Reshaping a two-helix minibinder against an LPP20-like protein

The starting design is a 64-residue minibinder whose two helices lie against a mostly helical face of its target, a lipoprotein LPP20-like domain-containing protein from Candidatus Calescamantes bacterium. All structures and binding effects here are computed, and none is measured.

Target sequence: MIRKYVSFLIIVSLTSLWFACAKKEPEWVKRGSGAFPNEQKIYGVGVANQTPSEAMDRTRCDTRARAELAKILNTYVASLVTDFMENNRDFFNPDKEGLDEFTQSIVKTVTEATLVGSQIIDRYIDEDKKIHYCLAVLEINNALMNLSDKMKEAARQQHRALVKEKSDEMLKKLDEELKKKTERGF

Starting binder: NIQDKYEELYEEFDEKADELDEELTDYLDSGGAKTPDDIIEAFKKYFKKLSKLWAEFYKKVRAL

Predicted complex (target, then binder):
């Protein structure tokens, strides 16, 4: 009777230890970015199938998480760029090729900022499904300030081109006046 | 000369743009924007103000 009771207590105790070690599924696995309301951050969730190489599983997951961040940020950036270009049409007019190149440069800048500025802050492995999850975060303020800096630099380049064109026009006008004096005269 | 006048106008623009950058940064750091959508709206307002500065600067450069 005592030996049976002792064996039962040992079995129950061991079972409790295993449950206590099991990691609970975080909310962000199911909810994604919806698990983080009212924050100045955006979140991307990566998903990768488990393979024999855990290092490769982590790398693949991380890449996918950052790709999701870049997609989300590009959506916000597209809205901002559209509003900015519409408000500055007289300045950034009108060459479609030049506009397309400017837009592509902004998208590239945002993608690069996401790769540099993002961090993997959590991981979860579903051992039953053999799936790796990872969570990337990006401070949206810093990414959008970098966008602002690039837009100001692009404006600076346009202003330099305008100043150069105006200087060339003045030199041309001076040359025309010298030709007129020579032809009139003497 | 036109180059010197352009540089003076650009410095005036740049100083005013830096003030807008500081205003936006202070607003964001104060916790005025709580969500990504709030942050986007703050940047839209900021870009509207910046667009006005650029329009004023551009008009002055064209008048040189």
């Amino acid at each position: 009777m005592i030996r049976k009771y002792v064996s039962f207590l040992i079995i129950v105790s061991l079972t409790s230890l295993w449950f206590a070690c099991a990691k609970k599924e975080p909310e962000w696995v199911k909810r994604g970015s919806g698990a983080f309301p009212n924050e100045q951050k955006i979140y991307g969730v990566g998903v990768a199938n488990q393979t024999p190489s855990e290092a490769m599983d982590r790398t693949r997951c991380d890449t996918r998480a950052r790709a999701e961040l870049a997609k989300i940020l590009n959506t916000y950036v597209a809205s901002l760029v559209t509003d900015f270009m519409e408000n500055n049409r007289d300045f950034f007019n009108p060459d479609k090729e030049g506009l397309d190149e400017f837009t592509q440069s902004i998208v590239k800048t945002v993608t690069e900022a996401t790769l540099v500025g993002s961090q993997i802050i959590d991981r979860y492995i579903d051992e039953d499904k053999k799936i790796h999850y990872c969570l990337a975060v990006l401070e949206i303020n810093n990414a959008l300030m970098n966008l602002s800096d690039k837009m100001k630099e692009a404006a600076r380049q346009q202003h330099r081109a305008l100043v150069k064109e105006k200087s060339d026009e003045m030199l041309k006008k001076l040359d025309e006046e010298l030709k007129k004096k020579t032809e009139r005269g003497f | 000369n036109i180059q010197d006048k352009y540089e003076e106008l650009y410095e005036e623009f740049d100083e005013k743009a830096d003030e807008l950058d500081e205003e936006l940064t202070d607003y964001l750091d104060s916790g005025g924007a709580k969500t990504p959508d709030d942050i986007i709206e703050a940047f839209k307002k900021y870009f509207k103000k910046l667009s006005k500065l650029w329009a004023e600067f551009y008009k002055k450069v064209r008048a040189l």

The binder's second helix makes most of the contact, setting Phe43, Phe47 and Trp54 against a hydrophobic strip that includes the target's Leu80, Phe84, Phe91 and Leu144. Its first helix pairs Asp21 with target Lys152. Each trial makes substitutions in the best design so far and is compared with it.

What do Y6F, K34E and R62K do in the first trial?

Prediction: They are tolerated, without a gain, and the starting design stays. Binder position 6 still touches target Val163, and position 62 keeps its backbone hydrogen bond to Lys166. Glu34 loses the backbone bond to target Glu39 at no apparent net cost.

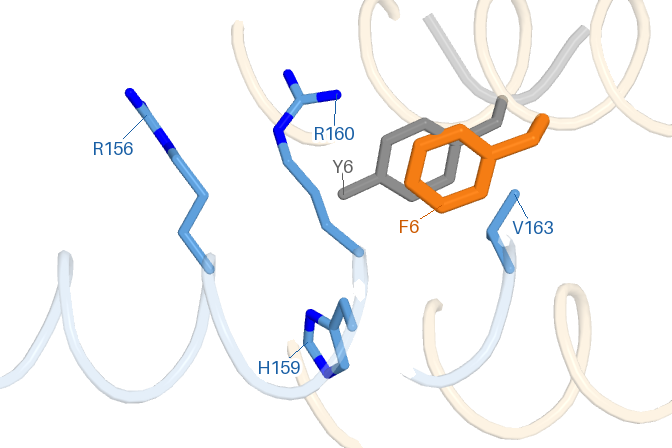
Y6F beside target Arg156, His159, Arg160 and Val163, with the old side chain gray, the new one orange and target residues blue. Dashes in these pictures mark polar contacts in a single prediction; the discussion ignores those that don't recur across predictions.

How does the pair Y10F and I40V fare?

Prediction: It is expected to help and is carried forward. Binder position 10 trades a hydrogen bond to target Arg156 for contact with His159. The smaller Val40 keeps target Tyr76 but releases Leu80 and Leu144. This trial cannot divide the credit.

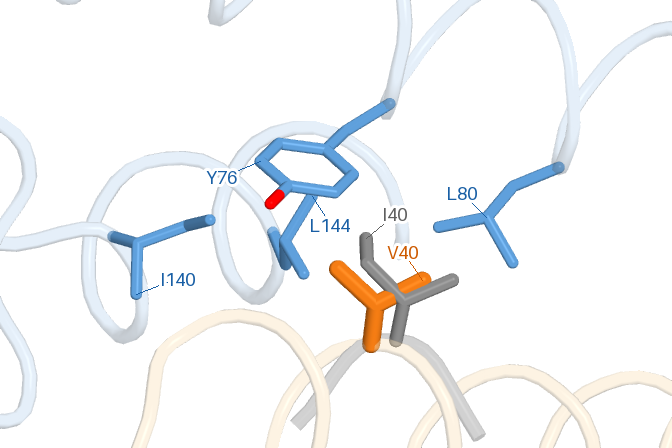
I40V with target Tyr76, Leu80, Ile140 and Leu144.

What happens with D21F?

Prediction: It scores below the best design so far and is dropped. The new ring rests against target Ser148, but the salt bridge to Lys152 disappears, suggesting that the lysine prefers a polar partner.

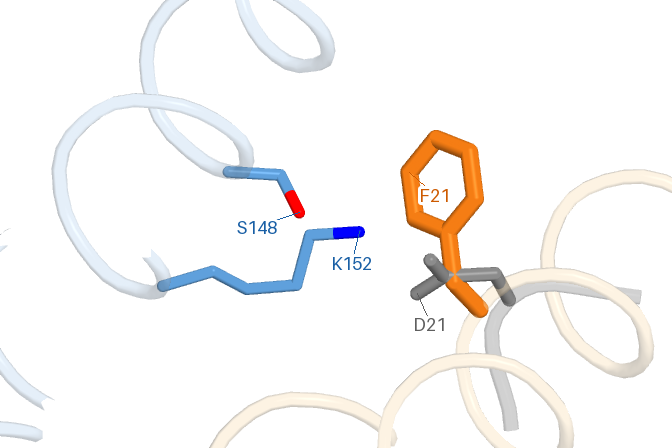
D21F with target Ser148 and Lys152.

What does adding a hydroxyl through F43Y do?

Prediction: It scores about level and is not kept. The ring holds its place against target Leu80, Leu144 and Met145, while a new hydrogen bond to Asn141 brings no clear benefit.

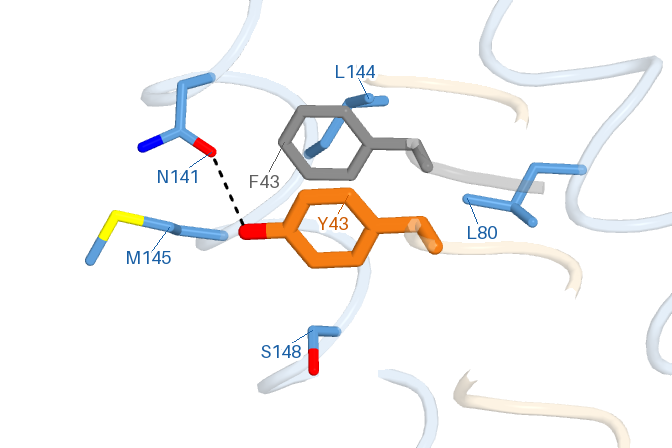
F43Y with target Leu80, Asn141, Leu144 and Met145.

What about the bulkier S51F and A55L?

Prediction: The pair is expected to hurt and is discarded. Both new side chains reach target Phe91, but position 51 loses its hydrogen bond to Asn88. Covering that amide without a partner may cost more than the hydrophobic contact returns.

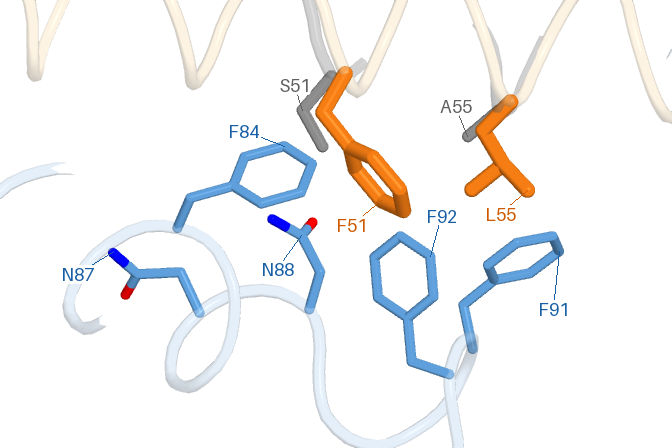
S51F and A55L with target Phe84, Asn88 and Phe91.

How do Q3N, L28F and D37R fare together?

Prediction: They are damaging and are left behind. Binder Gln3 and Leu28 only graze the target beforehand, while Asp37 hydrogen-bonds to its Tyr76. The variant cannot be placed reliably, so its contacts offer no explanation.

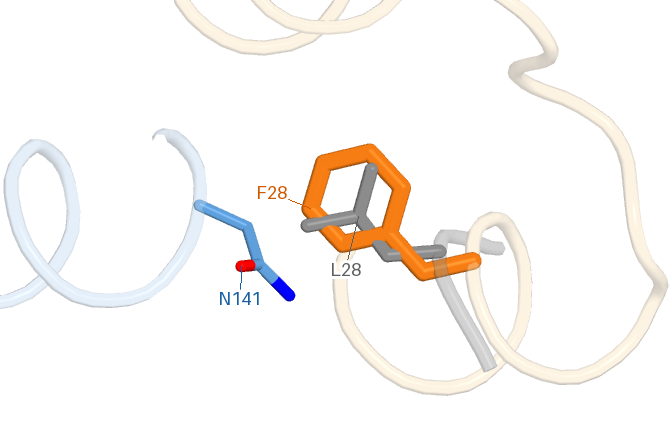
L28F with target Asn141.

What comes of I2E, P36I and K44Y?

Prediction: The set scores below the best design so far and is rejected. Binder Glu2 reaches target Met170, Ile36 spreads across Glu39 to Ile42, and Tyr44 hydrogen-bonds to Asp83. However, binder Asp37 loses its bond to Tyr76, and Phe43 leaves Leu80. Replacing the rigid proline may unsettle the start of the helix, though it is not tested alone.

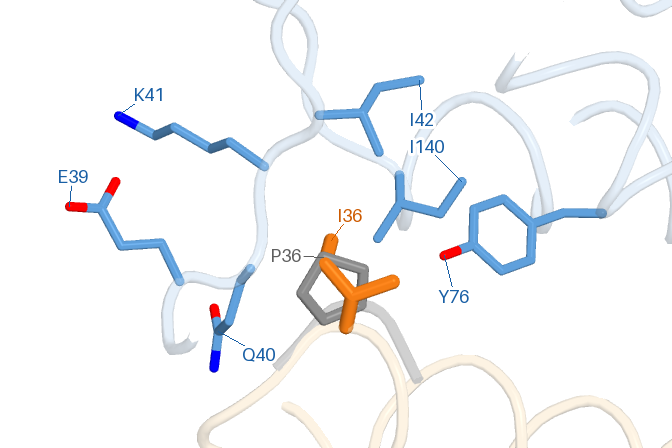
P36I with target Glu39, Gln40, Lys41, Ile42, Tyr76 and Ile140.

Does F57M change anything?

Prediction: It is tolerated but not adopted. Methionine touches target His159 as phenylalanine does, and added contacts elsewhere bring no gain, so a ring seems optional here.

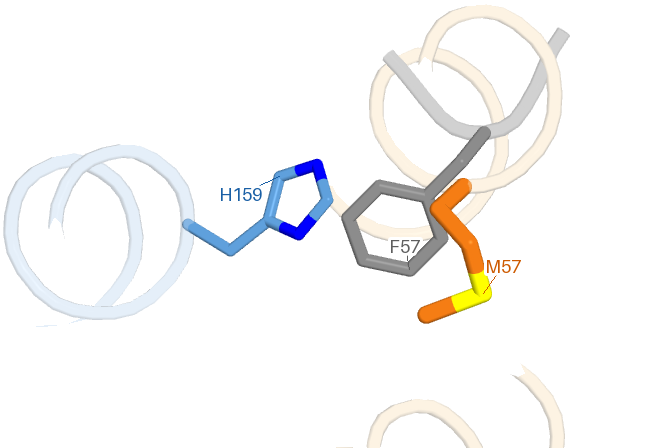
F57M with target His159.

What is the effect of Y6R?

Prediction: It probably hurts and is set aside. Arginine leaves target Val163 to hydrogen-bond with Ser167, and binder Phe10 loses His159. An aromatic ring may suit the nonpolar valine better.

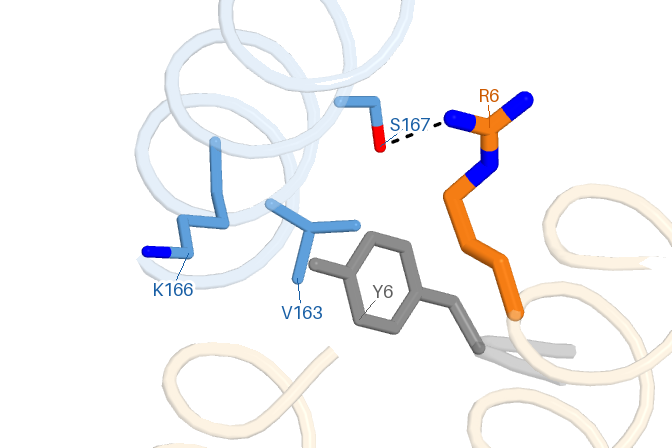
Y6R with target Val163, Lys166 and Ser167.

What happens when V40I restores the original residue?

Prediction: It is damaging, so valine stays. Isoleucine regains target Leu144, yet binder Phe10 loses His159 some distance away. The extra carbon may shift how the whole binder sits, which suggests that valine contributes to the earlier gain.

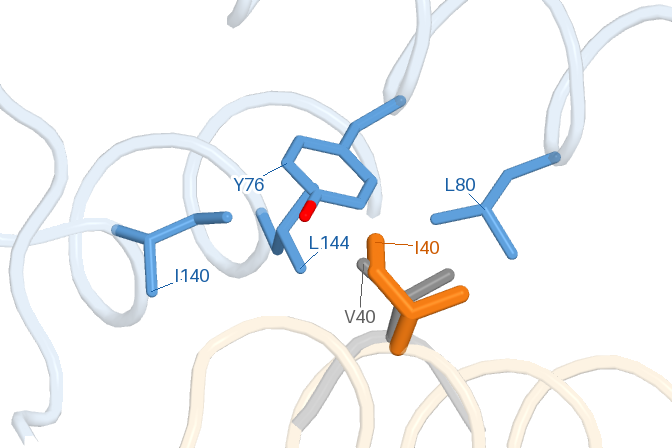
V40I with target Tyr76, Leu80, Ile140 and Leu144.

How do Q3A and F43M compare?

Prediction: They score about the same and are not kept. Met43 retains target Leu80 and Leu144 but loses Met145. Ala3 meets target Glu169 and Lys173 as the first helix finds new neighbours, with no net benefit.

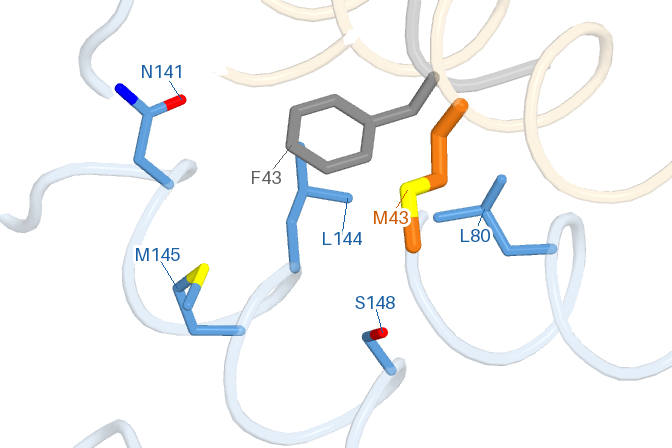
F43M with target Leu80, Leu144 and Met145.

What follows from F10Q and Y58K?

Prediction: The pair is neutral, and the best design so far stands. Gln10 only brushes target Arg156 and His159, while Lys58 keeps Phe91 but loses Leu162. The contacts do not explain why these losses cost so little.

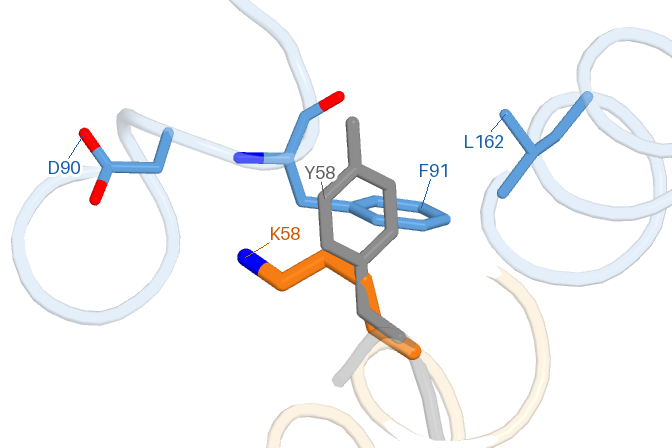
Y58K with target Asp90, Phe91 and Leu162.

And V40I combined with F47Y and W54F?

Prediction: This is expected to hurt and is abandoned. Binder Phe47 and Trp54 ordinarily share target Phe84 in the middle of the interface, but the variant yields no dependable arrangement. V40I is already unfavorable alone, so the aromatic swaps cannot be judged separately.

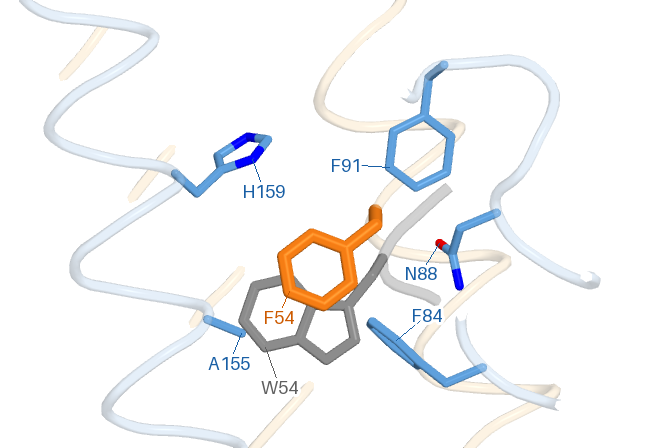
W54F with target Phe84, Phe91 and Ala155.

What do D21Q, L28V and F43Y do together?

Prediction: They are advantageous and become the best design so far. Binder Gln21 hydrogen-bonds to target Lys152 and touches Met145, while binder Asp18 takes over the salt bridge. Val28 gains a backbone hydrogen bond to target Gln40, and Tyr43 bonds to Asn141 and the Met145 backbone. Since F43Y alone is neutral, the gain probably involves its companions.

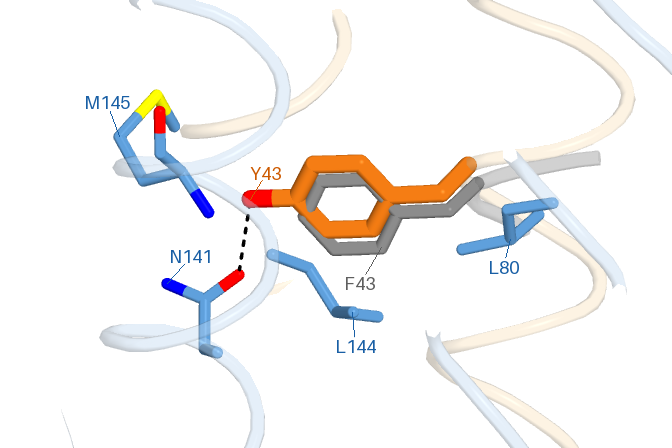
F43Y with target Leu80, Asn141, Leu144 and Met145.

How does the smaller side chain of F47L fare?

Prediction: It scores lower and is dropped. Leucine keeps target Phe84 and Met151 but no longer reaches Leu80, Leu147 or Ser148, and probably leaves this pocket underfilled.

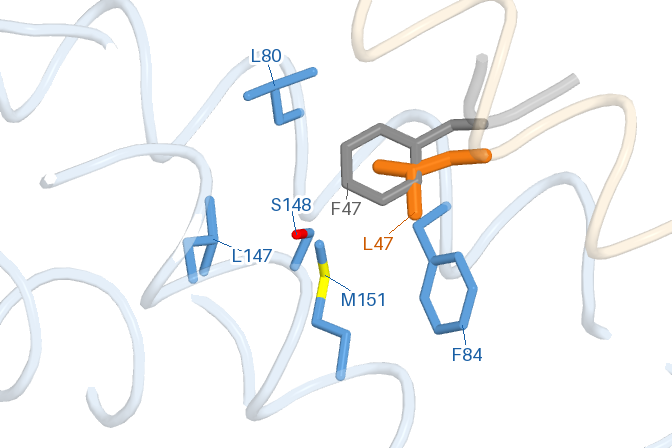
F47L with target Leu80, Phe84, Leu147, Ser148 and Met151.

What about Y43R with Y58F?

Prediction: The pair is severely damaging and is discarded. Phe58 keeps the same target neighbours. Arg43 hydrogen-bonds to target Asn141, Ser148 and the Leu144 backbone but loses Met145, and binder Gln21 lets go of Met145 and Lys152. A charge among leucines is the likelier cause, although it is not isolated.

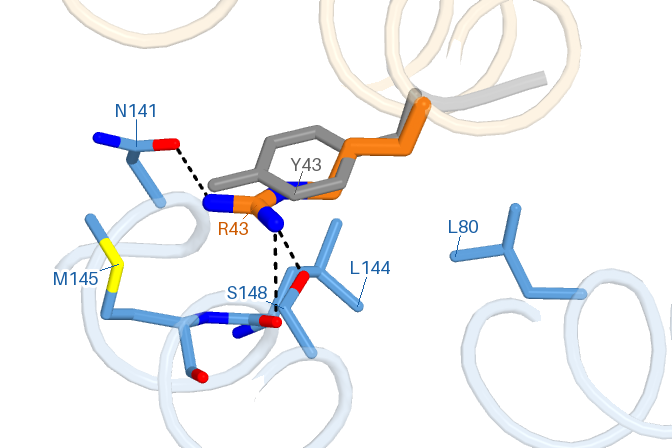
Y43R with target Leu80, Asn141, Leu144, Met145 and Ser148.

What happens when F10Y, Y43F and F47Y move hydroxyls around?

Prediction: The result scores far below the best design so far and is rejected. Tyr10 loses target His159 and Arg160, and Phe43 gives up its hydrogen bonds. Tyr47 bonds to the backbone of target Leu144 and Ser148 but loses Met151. Its hydroxyl may fit poorly in this nonpolar pocket, though any of the substitutions could contribute.

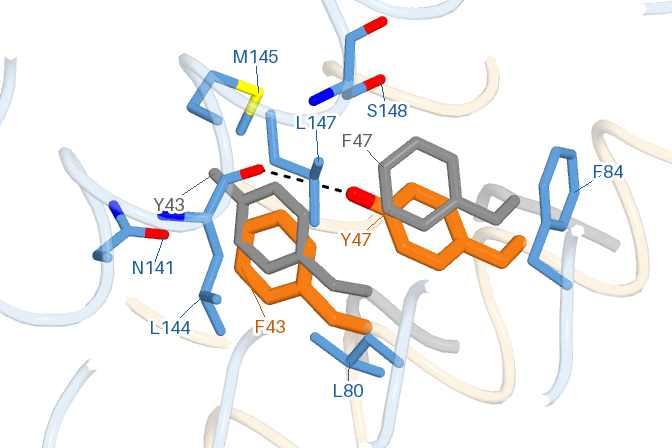
F47Y and Y43F with target Leu80, Phe84, Asn141, Leu144, Ser148 and Met151.

What does V61Y do near the binder's C-terminus?

Prediction: It is expected to help and is kept. Tyrosine retains target Leu162 and reaches His159, adding ring contact and a hydrogen bond. Binder Glu7 also bonds to that histidine. These gains apparently outweigh lost contacts with target Arg156 and Tyr76.

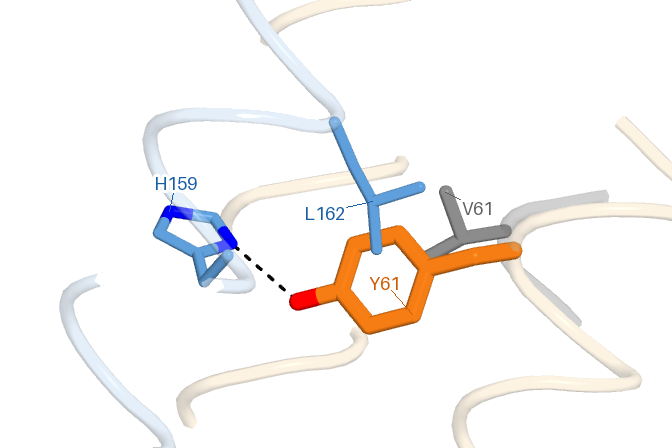
V61Y with target His159 and Leu162.

The overall best design carries Y10F, D21Q, L28V, I40V, F43Y and V61Y. It is predicted to bind far better than the start, with a confidently modelled interface.

Final binder: NIQDKYEELFEEFDEKADELQEELTDYVDSGGAKTPDDIVEAYKKYFKKLSKLWAEFYKKYRAL

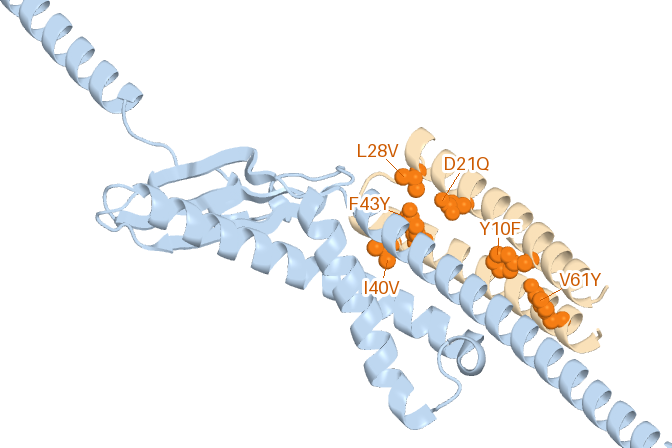
The final complex, with the target pale blue, the binder pale orange and side chains that differ from the start as orange spheres.

The predictions favor a hydrophobic core with polar partners along its edges. Binder position 47 does best as phenylalanine, among target Leu80, Phe84, Leu147 and Met151, with Trp54 continuing the core toward Phe91. Position 43 accepts uncharged bulk, and the best design uses tyrosine there to reach target Asn141. Position 40 favors valine over isoleucine. At the edges, the predictions favor tyrosine at 61 for target His159, probably a ring at 6 for Val163, and polar residues at 18 and 21 for Lys152. Positions 10, 57 and 58 appear more forgiving.

The predictions argue against leucine at 47 and phenylalanine at 21. Less certainly, because these come in groups, they discourage arginine at 43, tyrosine at 47, extra bulk at 51 and 55, and replacing the binder's Pro36 or Asp37.